# Mutating a minibinder against peach thaumatin-like protein 2

The target was thaumatin-like protein 2 from Prunus persica: ATMSFKNNCPYTVWPASFGNPQLSTTGFELASQASFQLDTPVPWSGRFWARTRCSTDASGKFVCETADCDSGQLMCNGKTGIPPATLAEFTIAAGGGQDFYDVSLVDGFNLPMSVTPQGGTGTCKMGSCAANVNLVCPSELQKIGSDGSVVACLSACVKFGEPQYCCTPPQETKEKCPPTNYSQIFHEQCPDAYSYAFDDNKGLFTCSGGPNYLITFCP

The starting binder was: MIEVEKERDGDDYRFYVHYTDDDGNEYDMTLDEDDLPENYDDDDVGDEGFVFAFAAVMIHKHLRDPEALREAIEYLNERMQ

Nothing here was measured in a lab: every structure and every effect is a computer prediction.

## Ala53Ile, Ile59Val, Leu69Tyr and Ile73Val

In the binder's second helix, Ala53 touched target Phe100, while Ile59 had no regular partner. In its third, Leu69 met target Ser45, and Ile73 met Pro43 and Ser45. The thing to know about these mutations is that they weakened the predicted interaction. No reliable binding position emerged to show why, and the starting binder remained the working design.

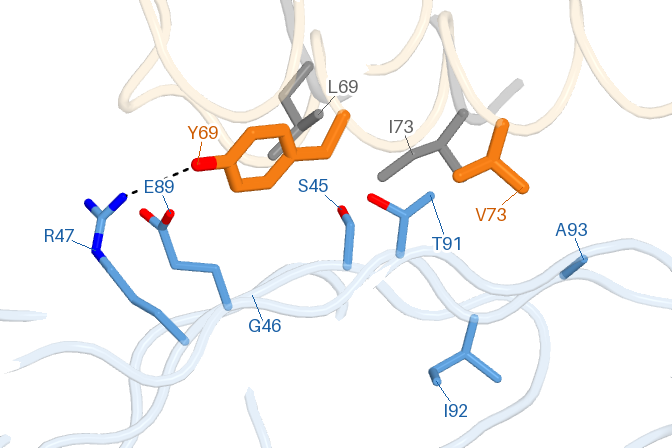
Ile73Val and Leu69Tyr near target Ser45 and Thr91, with old side chains gray, new ones orange and target residues blue. Here and below, any dashes link polar atoms that lie close in one sampled model; the text counts only contacts that most of the models share.

## Thr30Val, Glu38Ala, Ala53Ile and Leu69Tyr

Ala53Ile and Leu69Tyr returned with mutations at Thr30, a third-strand residue without steady contacts, and Glu38, a loop residue whose backbone hydrogen-bonded to that of target Asn201. From what the model said, the set likely diminished binding, and it was dropped. The complex was too uncertain to implicate any one mutation.

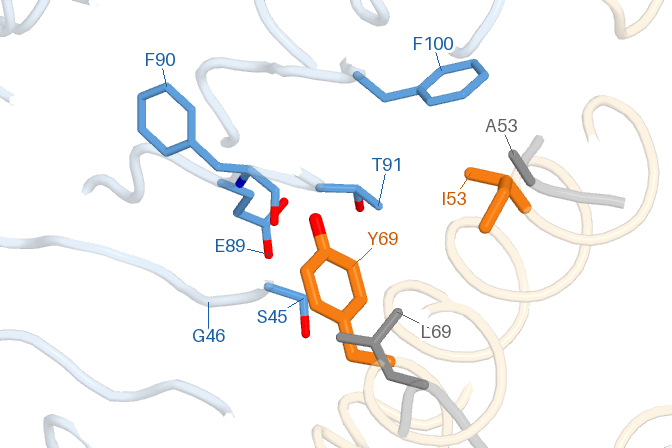
Leu69Tyr and Ala53Ile with target Ser45, Thr91 and Phe100.

## Met58Val and Ile73Ser

Met58, in the second helix, lay against target Phe198 and Asp200, while Ile73 covered target Pro43 and Ser45. For this variant, predicted binding strength persisted, and the working design stayed as it was. Val58 kept both partners, whereas Ser73 only grazed its patch. Neither position seemed to need its full original bulk.

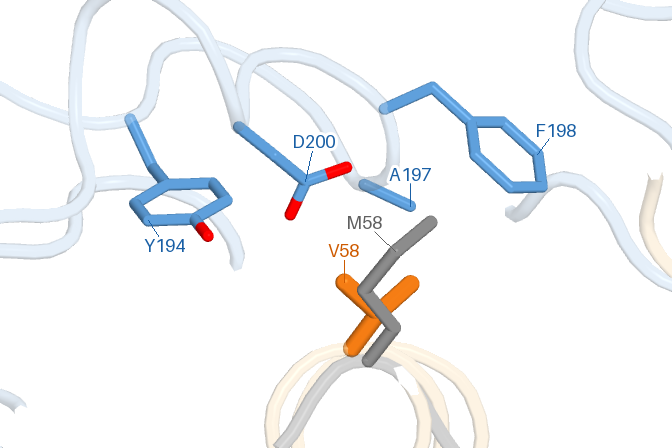
Met58Val beside target Phe198 and Asp200.

## Pro37Trp and His62Lys

The binder's loop residue Pro37 rested on target Leu204. His62, ending the second helix, touched target Phe198 and hydrogen-bonded to the backbones of Cys167 and Glu172. The pair seemed to hurt predicted binding, though with some doubt, and was not kept. No dependable arrangement was found, so the cause remained unclear.

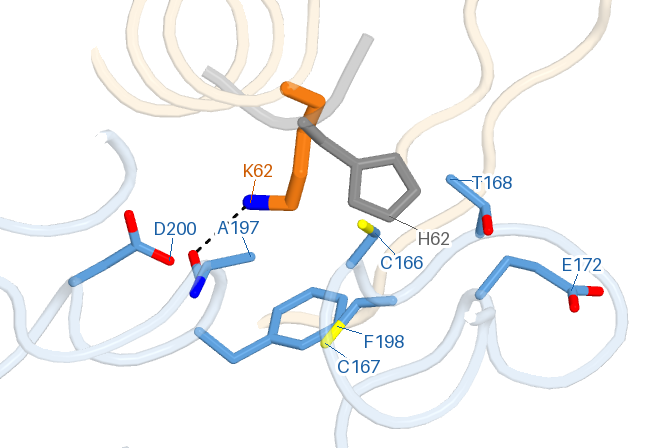
His62Lys among target Cys167, Glu172 and Phe198.

## Arg70Ser and Asn77Tyr

Both mutations fell in the third helix, where Arg70 had no lasting contact and Asn77 leaned on target Pro43. The predicted outcome was a loss of binding, so both were discarded. The model could not place this binder with confidence, and the old contacts offered little explanation.

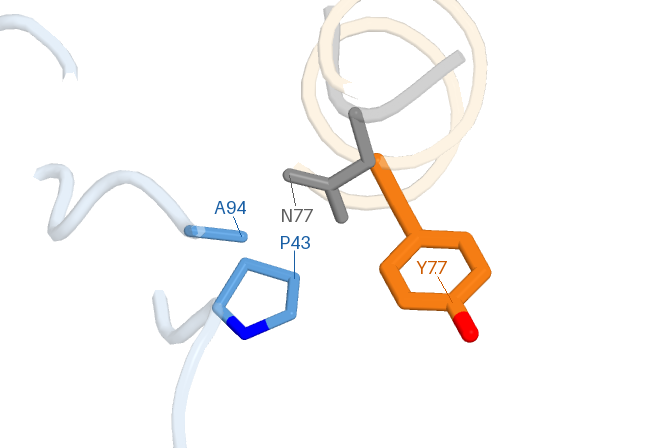
Asn77Tyr near target Pro43 and Ala94.

## Phe50Ser and Arg70Gly

Phe50, in the second helix, lay against target Gln98 and Phe100; Arg70 had no steady partner. This pair weakened the modelled interaction and was set aside. Its placement was uncertain, but serine cannot cover the surface an aromatic ring does, and glycine tends to loosen helices. Either could have contributed.

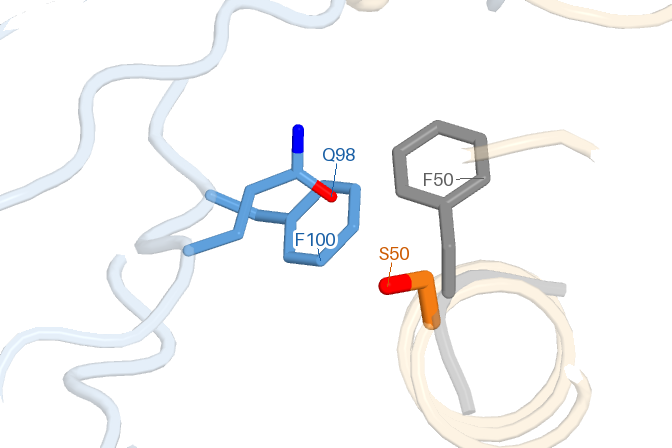
Phe50Ser facing target Gln98 and Phe100.

## Pro37Ser and Phe54Lys

Pro37 and the second helix's Phe54 both touched target Leu204, with Phe54 also reaching target Asp200. According to the model, the mutations probably diminished binding, and neither was retained. No trustworthy complex emerged, though polar side chains would plausibly make poor company for the target's leucine.

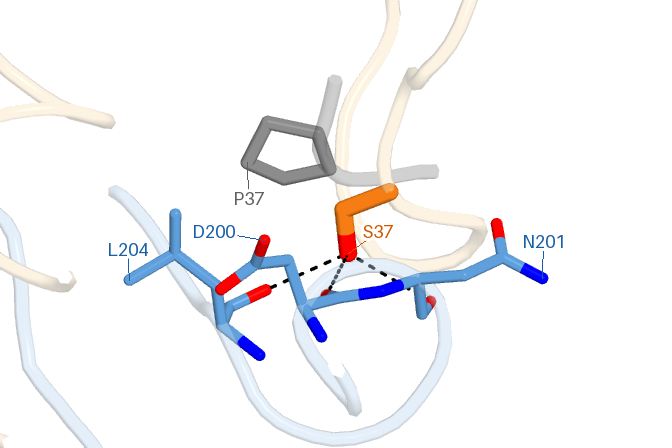
Pro37Ser near target Asp200, Asn201 and Leu204.

## Glu38Ala and Pro66Glu

Glu38 had its backbone bond to target Asn201, and Pro66, in the third helix, just brushed target Phe18. For this variant, predicted binding strength grew, and it became the working design.

The binder shifted. Ala38 settled against target Lys202 and Phe205 and made a backbone hydrogen bond with Leu204. Glu66 pressed on target Phe18 and formed a salt bridge with Arg47. The closer loop fit, the new charge pair or both could explain the gain.

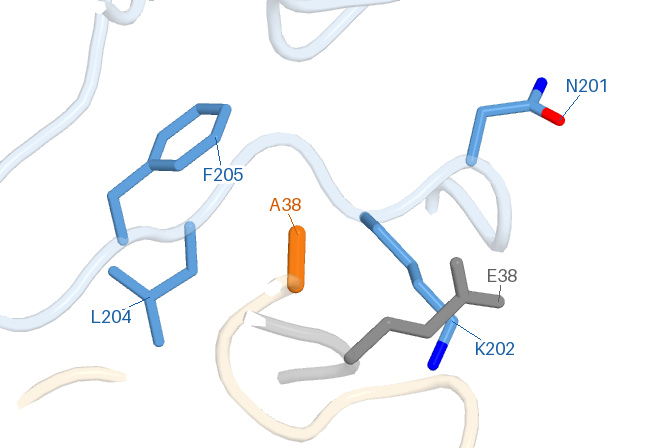
Glu38Ala with target Asn201, Lys202, Leu204 and Phe205.

## Thr30Val, Ile59Val, His62Leu and Met80Ala

In the new working design, Thr30 skimmed target Lys174, Ile59 had no regular partner, and the third helix's Met80 touched target Gly95. His62 bonded to target Cys167 and contacted Glu172 and Phe198. These mutations seemed to hurt predicted binding badly and were dropped. Without a reliable structure, the loss could not be traced to any one of them.

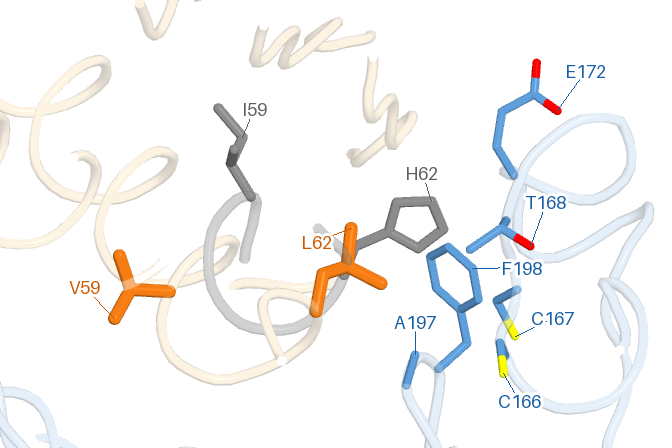
His62Leu and Ile59Val with target Cys167, Glu172 and Phe198.

## Ala38Glu and His62Phe

This design restored glutamate at Ala38, which sat against target Lys202 and Phe205, and replaced His62, with its bond to target Cys167. The outcome was no real change in predicted binding, so the working design stood.

The binder moved, leaving Glu38 only lightly engaged and Phe62 against target Ala197 and Phe198. The histidine's hydrogen bond looked dispensable, although new contacts from binder Thr30 may have compensated.

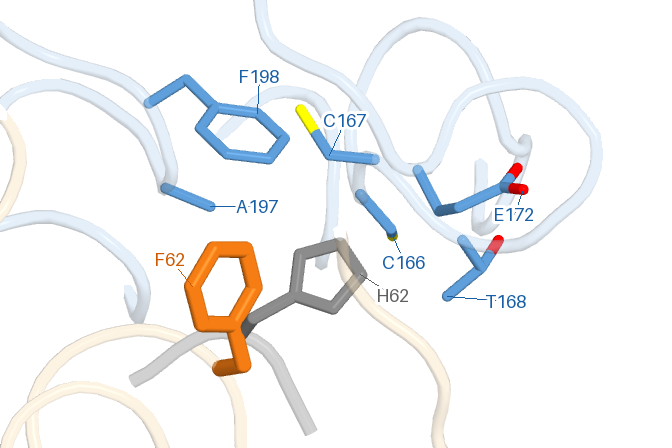
His62Phe beside target Cys167, Ala197 and Phe198.

## Pro37Phe and Asp44Gln

Pro37 now nestled among target Phe100, Leu204, Phe205 and Thr206, while Asp44, in the first helix, hydrogen-bonded to target Gln98. The thing to know about this pair is that it greatly weakened the predicted interaction, and it was rejected. The binder had no dependable placement. Proline's compact, rigid ring may suit that niche, but changing Asp44 could also have mattered.

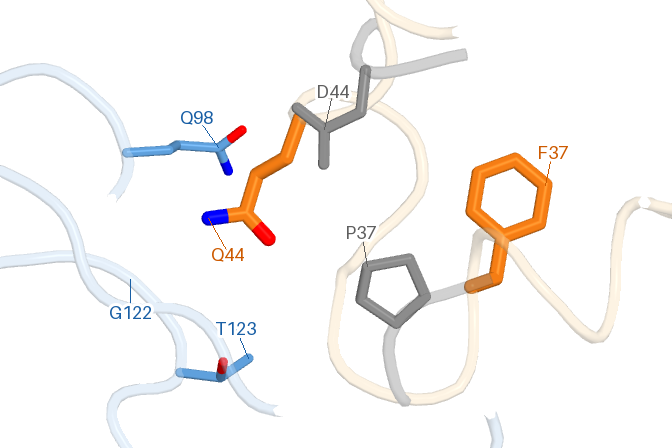
Pro37Phe and Asp44Gln with target Gln98, Gly122 and Thr123, the old binder overlaid on the new position.

## Phe50Met and Arg70Ser

Phe50 still covered target Gln98 and Phe100, and Arg70 now reached target Asn20. From what the model said, these mutations likely diminished binding a great deal, and neither was kept. The geometry was unresolved. Flexible methionine may be a poor substitute for a flat ring, though losing the arginine was another possible cause.

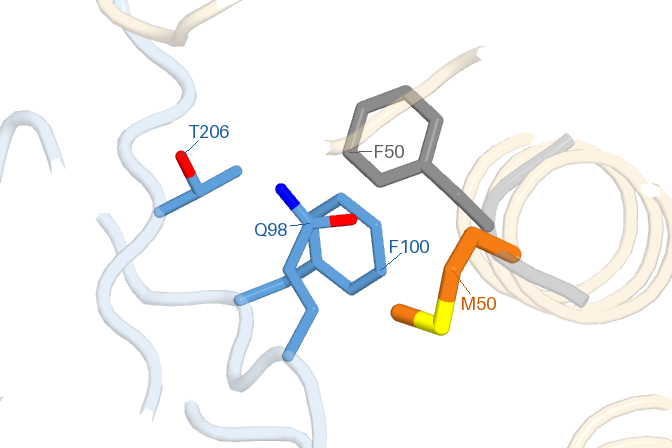
Phe50Met near target Gln98, Phe100 and Thr206.

## Met29Ile and Lys61Met

Met29, on the third strand, touched target Phe198. Lys61, in the second helix, formed salt bridges with target Glu89 and Asp102 and lay against Tyr194. For this variant, predicted binding strength shrank sharply, and it was discarded. No convincing complex formed. Methionine resembles lysine in shape but lacks its charge, so leaving the target's acidic pair without a partner was a plausible cause.

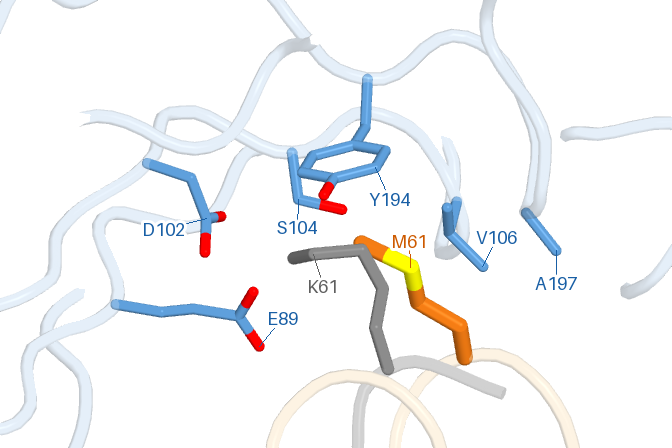
Lys61Met facing target Glu89, Asp102 and Tyr194.

## Pro37Phe, Asn39Leu, Phe50Ser and His60Lys

Pro37 and Phe50 both touched target Phe100, and the loop's Asn39 hydrogen-bonded to the backbones of target Thr123 and Thr206. His60, in the second helix, grazed target Arg47 and Glu89. The set appeared to hurt predicted binding and was left behind.

In a shifted complex, Lys60 hydrogen-bonded to target Ser45, Phe90 and Thr91, and Leu39 met target Leu204. However, Phe37 had no steady contact and Ser50 hardly reached its partners. The new bonds apparently could not repay those losses.

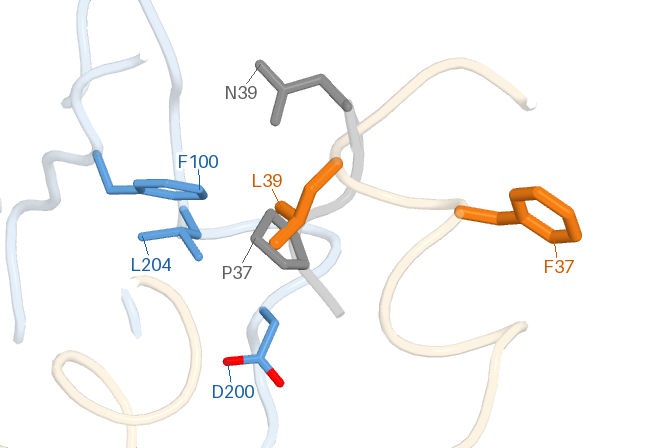
Asn39Leu and Pro37Phe with target Phe100, Asp200 and Leu204, the old binder overlaid on the new position.

## Ala53Ile and His62Ile

Ala53 offered target Phe100 only a methyl group, while His62 sat among target Cys167, Glu172 and Phe198. The outcome was a large gain in predicted binding, and both mutations entered the working design.

Ile53 spanned target Thr91 and Phe100, and Ile62 rested on target Phe198. Better hydrophobic packing along the helix was a likely reason, though neither mutation was tested alone. Ala53Ile had also appeared in two losing designs, both containing Leu69Tyr, so its company evidently mattered.

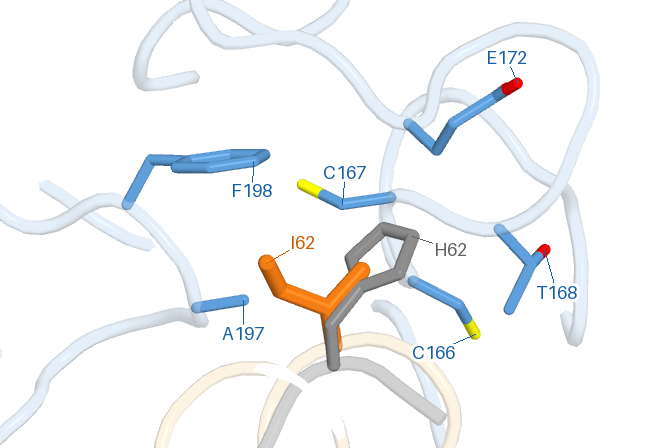
His62Ile with target Cys167, Glu172 and Phe198.

## Leu69Tyr and Ile73Val

Leu69 now only brushed target Ser45 and Thr91, while Ile73 lay along target Pro43, Trp44 and Ser45. Together, the mutations greatly weakened the modelled interaction, and the working design was unchanged.

Tyr69 met target Ser45 and Val73 kept Pro43 and Ser45, but the binder shifted, breaking its Asp32 salt bridge to target Lys174. The bulky tyrosine may have pushed it out of position, which would fit the earlier losses with Leu69Tyr.

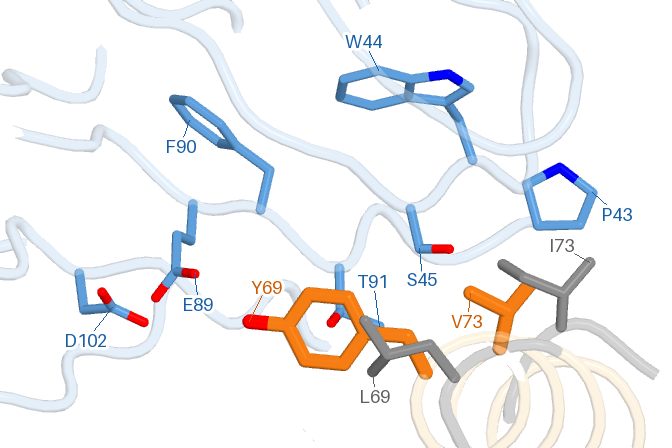
Ile73Val and Leu69Tyr near target Pro43, Trp44, Ser45 and Thr91.

## Met29Phe, Ile73Val, Asn77Lys and Met80Ala

Met29 by now only grazed target Glu172. Ile73 lined target Pro43 through Ser45, Asn77 touched target Pro43, and Met80 met target Ala94. By the model's account, these mutations likely enhanced binding, and all were carried forward.

Phe29 made fuller contact with target Glu172, Val73 held Trp44 and Ser45, Lys77 stayed on Pro43, and Ala80 nearly let go of Ala94. The new ring may have helped, but these modest changes did not clearly explain the gain. Valine's presence here cast further suspicion on Leu69Tyr in the previous design.

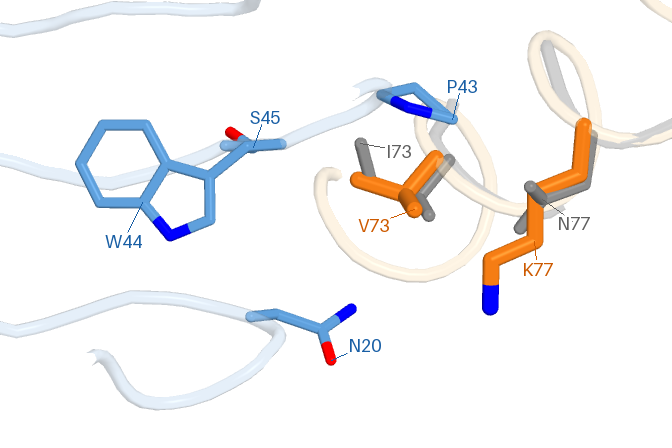
Ile73Val and Asn77Lys beside target Pro43, Trp44 and Ser45.

## Asp34Gln and Phe50Thr

The binder's loop residue Asp34 sat near another negative charge, target Asp200, and Phe50 remained against target Gln98 and Phe100. For this variant, predicted binding strength fell steeply, and it was not adopted.

Gln34 removed the like-charge pairing but made only faint contacts. Thr50 hydrogen-bonded to target Gln98, while target Phe100 lost its packing with both this position and binder Phe54. Losing those aromatic contacts probably outweighed any electrostatic relief.

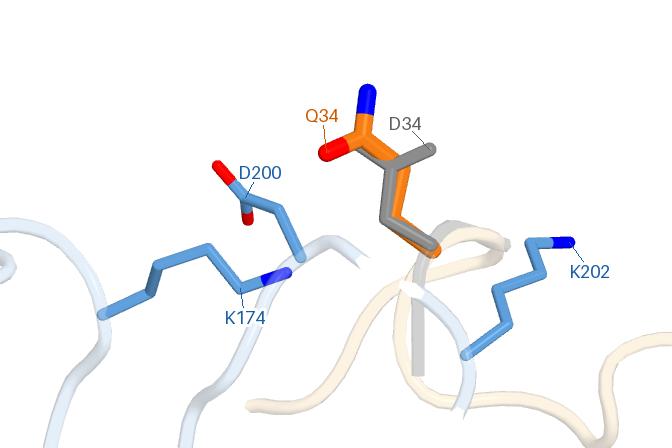
Asp34Gln near target Lys174, Asp200 and Lys202.

## The final design

The best design was the one completed by Met29Phe, Ile73Val, Asn77Lys and Met80Ala, on top of Glu38Ala, Pro66Glu, Ala53Ile and His62Ile. It was predicted to bind far better than the starting binder, with a confidently modelled interface.

Its sequence was: MIEVEKERDGDDYRFYVHYTDDDGNEYDFTLDEDDLPANYDDDDVGDEGFVFIFAAVMIHKILRDEEALREAVEYLKERAQ

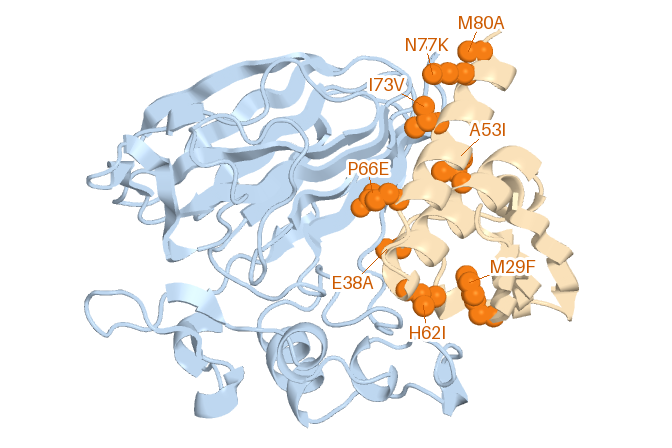
The final complex, with the target pale blue, the binder pale orange and side chains that differ from the start as orange spheres.

## What this target wants from a binder

The predictions favored a hydrophobic face on the binder's second helix, with Phe50, Ile53, Phe54 and Val57 covering the target's Phe100 and Leu204 region. Isoleucine at binder position 62 suited target Phe198, although hydrophobicity was no guarantee: the design with phenylalanine there held level, and the one with leucine lost heavily, each alongside other mutations.

Around that face, they favored complementary charges: binder Lys61 for target Glu89 and Asp102, binder Glu66 for target Arg47, binder Arg64 for target Asp107, and binder Asp32 and Asp35 for target Lys174. The preferred loop used compact Pro37 and Ala38 against target Leu204 and Phe205, with Asn39 supplying hydrogen bonds. Binder positions 58 and 73 tolerated smaller side chains.

The predictions disfavored designs that replaced binder Phe50 or Pro37, removed Lys61's charge, or put tyrosine at position 69. Every replacement of binder Arg70 also accompanied a loss. Because mutations always came in groups, the patterns that recurred across different designs were the firmest guide.